User: How can a nanobody grip a helical surface where hydrophobic side chains lie among charged ones? The target is the HTH HARE-type domain-containing protein from Lysobacter arseniciresistens.

Target: MGQPPTIQQRVVDIATALVKKRPDGARFIDIELAVLKVMPDINRNTLRGALNRFGNNLPQGIIRPARGLYVTPDAWAKRDKTKPVPWRVDRQREK

Starting nanobody, numbered sequentially rather than by an antibody scheme: DVQLQASGGGSVQAGGSLRLSCVASQNVVRDYFMGWYRQVPGSQRERVALIFGSVTYYAGSVEGRFTISRDNAKNSIYLQMNNLKPEDSAVYYCRAQDDDEYWGQGTQVTVSS

Folding the sequences together gives this model.
């Protein structure tokens, strides 16, 4: 049996799960919020370091086609190319 | 709409065990933030356990005694509660969250000393 997952691996696992479930991918802030939802007691510097390492060493199956946007290659290929990058959030979430 | 049905509560003596189940009406357990919360009368609901992806979280008061798990094929989550204490007595609720949140009806757990 392997060692318990590190904080880094847990962050990677959360980020990967989030990106893979979203057809439009996930932004950096969405990943950060998902991690905080699962691990609310994580040290903030530790979280930022882990997110930076995630962004600099993307796991297989995740790409970054634009700043702050993480998607699967399949989702990127299937995107609606007539629309702007899908994570531009000035959309009506509330606007 | 997602409907959640929690079950498995009951009365046990301190030191006993119970297993709660929560069945969702839609295939959401794999992809949503799923969790268990509890509430005693006069208090706010408190988070007991949460699962997302392969990662779990537990409140400090239950860590080591409670285990959340998931069965995607049955669209269900579970809470295994071991070494129960009177302070664990509460109504337990399951929750599914993505952009919106959905709550199940509660199931009562009563632990007598």
């Amino acid at each position: 049996m392997g060692q318990p997952p590190t904080i880094q691996q847990r962050v990677v696992d959360i980020a990967t799960a989030l990106v893979k479930k979203r057809p439009d991918g996930a932004r950096f802030i969405d990943i950060e919020l998902a991690v905080l939802k699962v691990m609310p007691d994580i040290n903030r510097n530790t979280l930022r370091g882990a997110l930076n390492r995630f962004g600099n060493n993307l796991p297989q199956g995740i790409i970054r086609p634009a700043r702050g946007l993480y998607v699967t290659p399949d989702a990127w290929a299937k995107r609606d190319k007539t629309k702007p990058v899908p994570w531009r959030v000035d959309r009506q979430r509330e606007k | 709409d997602v409907q959640l049905q929690a079950s498995g509560g009951g009365s046990v003596q301190a030191g006993g065990s119970l297993r709660l189940s929560c069945v969702a009406s839609q295939n959401v357990v794999r992809d949503y933030f799923m969790g268990w919360y509890r509430q005693v009368p006069g208090s706010q609901r408190e988070r007991v356990a949460l699962i997302f992806g392969s990662v779990t979280y537990y409140a400090g008061s239950v860590e080591g005694r409670f285990t959340i798990s998931r069965d995607n094929a049955k669209n269900s989550i579970y809470l295994q509660m071991n070494n129960l204490k009177p302070e664990d007595s509460a109504v337990y609720y399951c929750r599914a969250q993505d952009d919106d949140e959905y709550w199940g009806q509660g199931t009562q757990v009563t632990v007598s000393s």

Advisor: It has to cover the hydrophobic groups while accommodating the charges. Initially, its F33, L50, F52, V55 and Y57 surround target V38, while its D98 pairs with target K21. All structures and outcomes here are computed predictions, untested by experiment.

User: Could F33G with V55W weaken the interaction?

Advisor: Yes, the predicted weakening is large. In the parent sequence, F33 in CDR1 covers target A34, K37 and V38, and V55 in CDR2 meets target R10, I14 and V38. The mutant has no reliable placement; lost packing or crowding could be responsible.

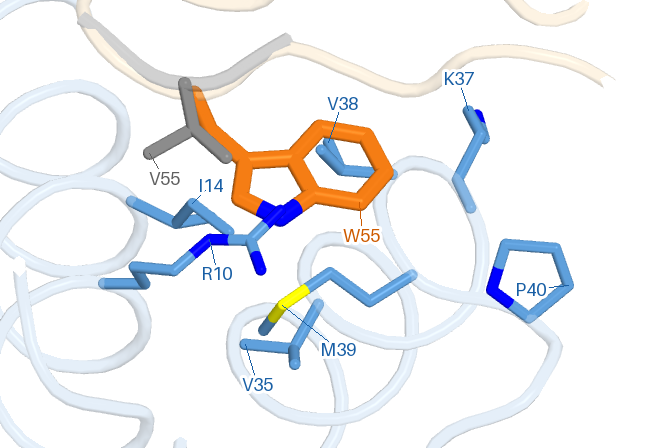
V55W overlaid on the parent pose near target R10, I14 and V38, with the old side chain gray, the new orange and target residues blue. These views use one predicted model apiece and draw its polar contacts as dashes; some don't hold up in repeat predictions, and the text doesn't count them.

User: Would F52L be a gain or a loss?

Advisor: A large predicted loss. This CDR2 ring spans target I14, A17, L18, K21 and V38. Leucine yields no dependable pose, suggesting that hydrophobicity alone cannot replace the broad ring.

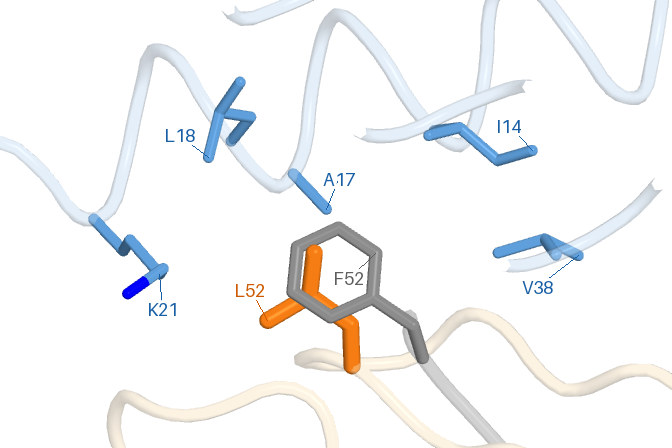
F52L beside target I14, A17, L18, K21 and V38.

User: Is binding preserved with G53Q and Y57W?

Advisor: Preserved and greatly improved, in the prediction. In CDR2, Q53 rests against target A17, which glycine only grazed. Y57 lay on target V38 and P40; W57 lies on P40 and D41, hydrogen-bonding to the latter. Added contact surface may outweigh the contacts that binder R47 and F52 lose, though neither mutation is isolated. Both enter the parent sequence.

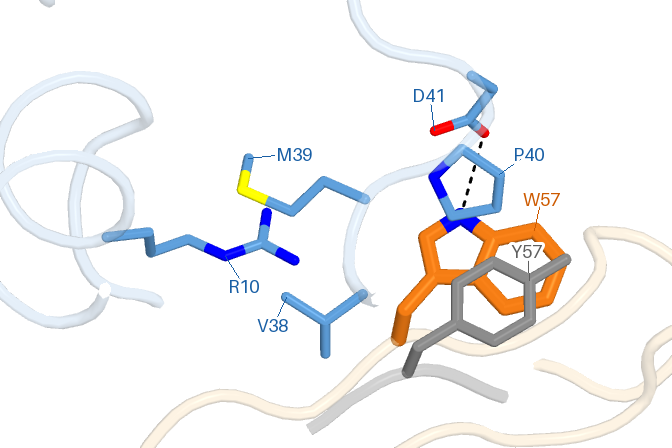
Y57W beside target V38, P40 and D41.

User: In what direction, if any, would F33Y with V55Y move binding?

Advisor: Sharply downward, by prediction. F33 sat on target A34 and K37, and V55 on target R10, I14 and V38. The added hydroxyl or the bulkier ring may fit poorly, but no trustworthy pose emerges to show which.

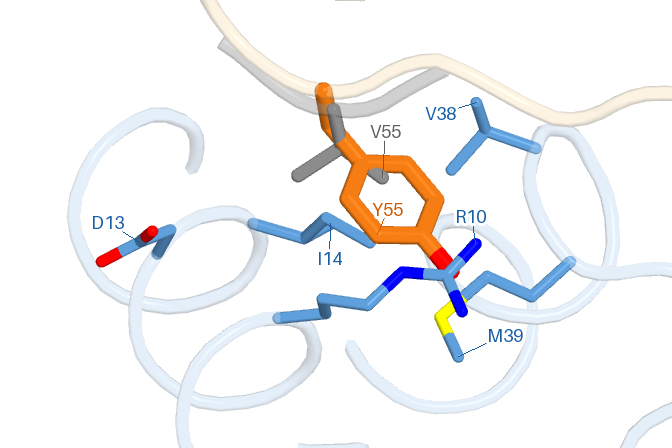
V55Y overlaid on the parent pose near target R10, I14 and V38.

User: Could F52L, V55M and D98L together weaken binding?

Advisor: Yes, probably severely. F52 and V55 shared target I14 and V38, while D98 in CDR3 only brushed target K37. The mutant's placement is uncertain, and the earlier F52L result suggests that mutation could suffice.

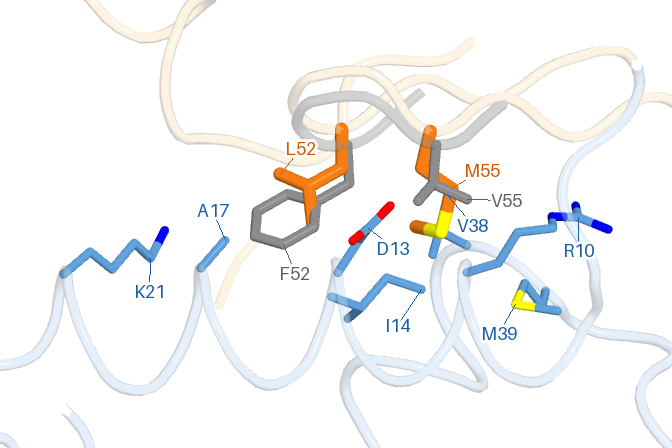
V55M and F52L overlaid on the parent pose near target I14, A17 and V38.

User: Would D31E, Q53A and D100Y be a gain or a loss?

Advisor: A predicted gain. In CDR1, E31 packs against target K21, replacing a backbone hydrogen bond. Position 53 trades target A17 for D13, and position 100 in CDR3 has no lasting contact either way. Framework R47 regains a hydrogen bond to the target's K37 backbone and F52 returns to target K21, while some packing around target P40 and D41 goes. Credit cannot be divided, and all three carry forward.

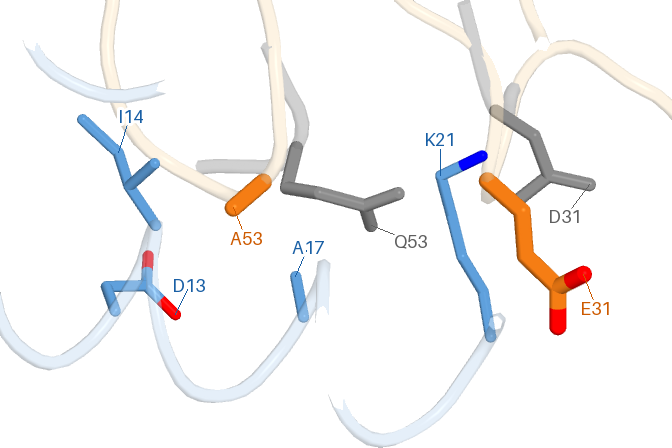
Q53A and D31E beside target D13, A17 and K21.

User: Is binding preserved with W57L and D98W?

Advisor: No, it is predicted to fall steeply, with no convincing pose. The mutations remove the ring on target P40 and a salt bridge to target K21; either could matter.

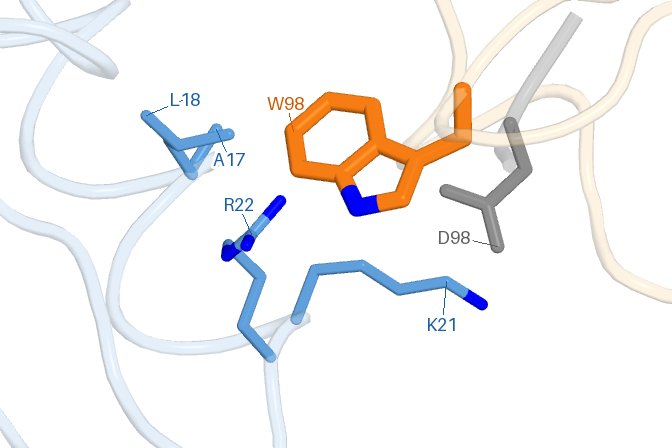
D98W beside target A17, L18, K21 and R22.

User: Which way would S54N move binding?

Advisor: It is predicted to stay about level. S54 in CDR2 hydrogen-bonds to target D13 through its backbone and side chain, whereas asparagine keeps no steady contact. Those bonds seem dispensable, perhaps because water substitutes. The parent sequence stands.

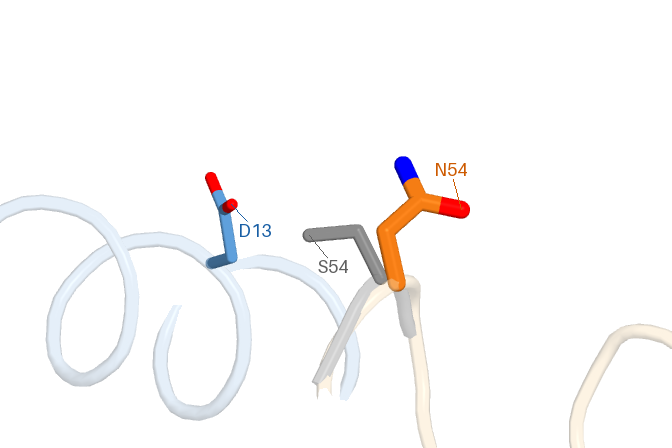
S54N beside target D13.

User: Could S54R weaken the interaction?

Advisor: Unlikely; it should stay similar. Arginine replaces the hydrogen bonds with a salt bridge to target D13. As with asparagine, this contact appears to count for little, and serine stays.

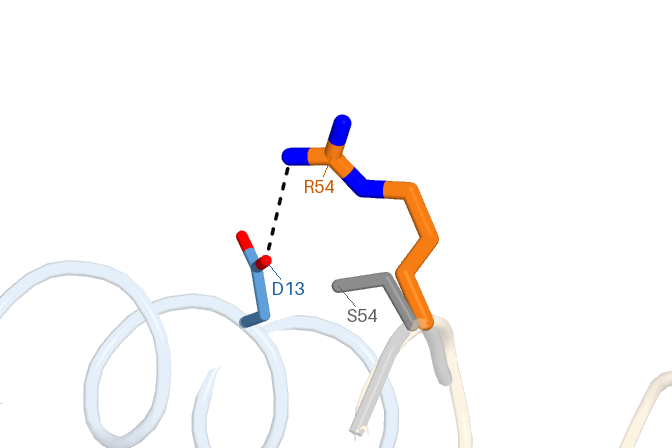
S54R beside target D13.

User: Would Q97E be a gain or a loss?

Advisor: A computed gain. In CDR3, glutamine's hydrogen bond to target K37 becomes a salt bridge. The side chains have nearly the same shape, so the negative charge is the likely cause. E97 joins the parent sequence.

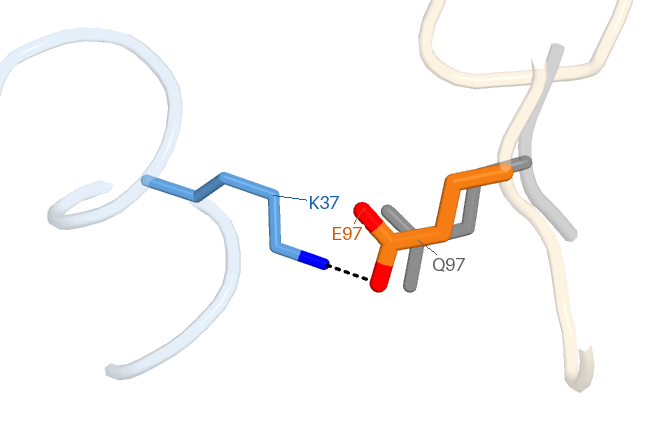
Q97E beside target K37.

User: Is binding preserved with A53W and V55M?

Advisor: No, modelled binding is much reduced. Position 53 moves from target D13 to A17. M55 touches target D13 and I14, giving up valine's contacts with R10 and V38. Binder L50 also leaves target K37, and S54 loses its hydrogen bond. The larger side chains may disturb how CDR2 sits.

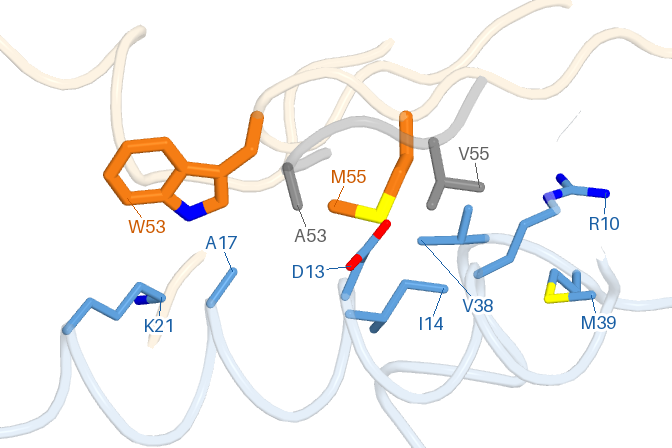
V55M and A53W beside target D13, I14, A17 and V38.

User: In what direction would W57I with E97K move binding?

Advisor: Far downward, the prediction says. I57 touches target V38 and M39 instead of P40. K97 reaches target E94 for a salt bridge, but puts a positive charge beside its former partner, target K37. Repulsion and the missing ring are both plausible causes.

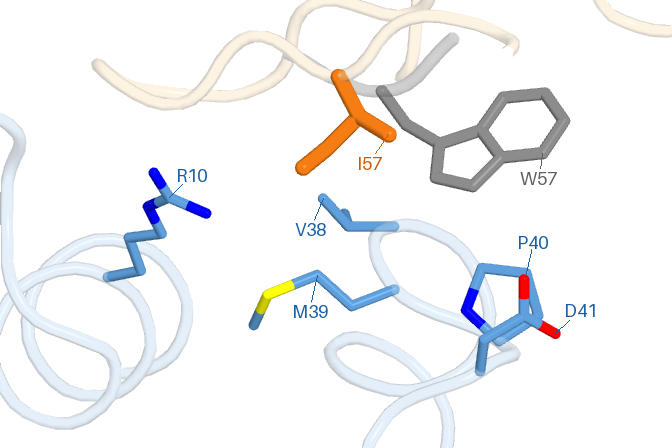
W57I beside target V38, M39 and P40.

User: Could F33Y, F52D and A53G weaken binding?

Advisor: Yes, a large drop is expected, and the mutant finds no reliable placement. Both phenylalanines covered target V38, and A53 touched target D13. Placing aspartate against the hydrophobic patch is probably costly, though the mutations are not separated.

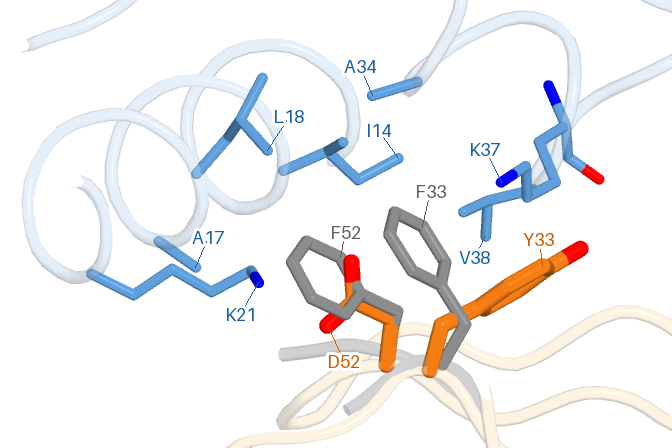
F33Y and F52D overlaid on the parent pose near target I14, A34, K37 and V38.

User: Would F52G with S54P be a gain or a loss?

Advisor: A heavy predicted loss, without a credible pose. Glycine removes the ring covering target I14, A17, K21 and V38. Proline cannot supply serine's hydrogen bond to target D13 and may distort the loop.

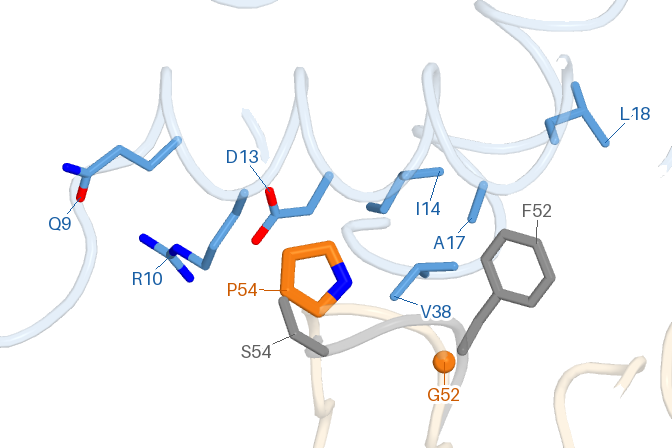
F52G and S54P overlaid on the parent pose near target D13, I14 and V38.

User: Is binding preserved with F33W, F52Y and V55Q?

Advisor: No, it is predicted to drop greatly. All three original side chains touched target V38. Extra bulk and polarity may disrupt that cluster, but the mutant's pose is too uncertain to tell.

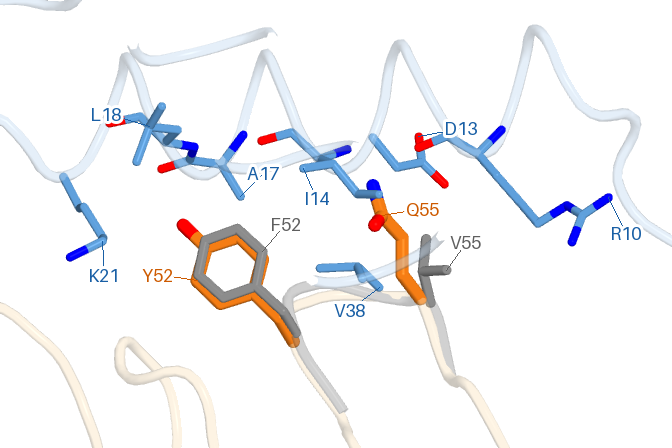
F52Y and V55Q overlaid on the parent pose near target I14, A17 and V38.

User: Which way would F52L alone move binding in the current parent sequence?

Advisor: Steeply downward, as modelled. Leucine keeps target I14 and V38 and reaches A34, but loses A17 and K21. The nanobody shifts: W57 gains a hydrogen bond to target D41, while R47 and L50 lose their hold on target K37. The ring seems to help set the binding orientation.

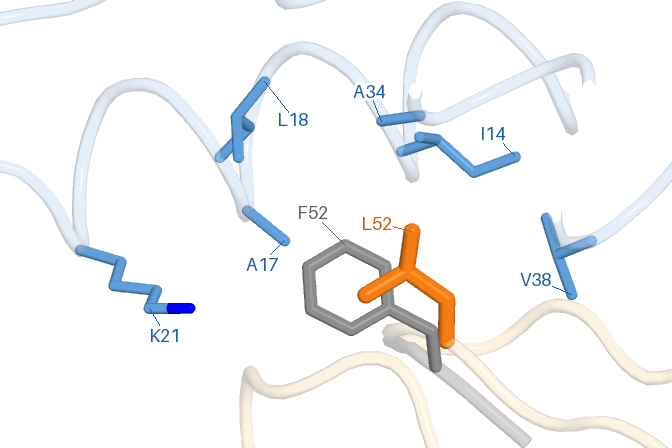
F52L beside target I14, A17, K21, A34 and V38.

User: Which design comes out best?

Advisor: The one carrying D31E, G53A, Y57W, Q97E and D100Y. Its interface is confidently modelled, and its predicted binding is far better than the starting nanobody's.

Final sequence: DVQLQASGGGSVQAGGSLRLSCVASQNVVREYFMGWYRQVPGSQRERVALIFASVTWYAGSVEGRFTISRDNAKNSIYLQMNNLKPEDSAVYYCRAEDDYEYWGQGTQVTVSS

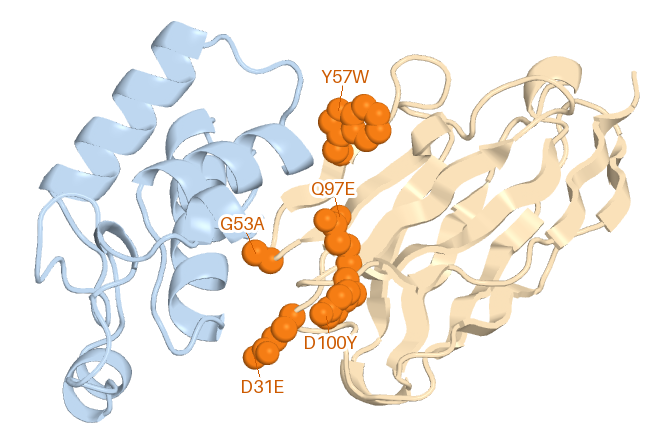
The final complex, with the target pale blue, the binder pale orange and side chains that differ from the start as orange spheres.

User: What does this target want from a binder?

Advisor: The predictions favor a hydrophobic cluster over target I14 and V38, flanked by acids facing the lysines. The clearest single-mutation evidence supports phenylalanine at binder position 52 and glutamate at 97, opposite target K37. They also favor keeping F33, compact V55, W57 on target P40 and D98 beside target K21, though these change only in combinations. Binder R47 and L50 add contacts but are never varied, while position 54 tolerates serine, asparagine or arginine.

The predictions argue against shrinking F52 and, less directly, against bulky or polar additions to the cluster, an aliphatic replacement for W57, or a positive charge beside target K37.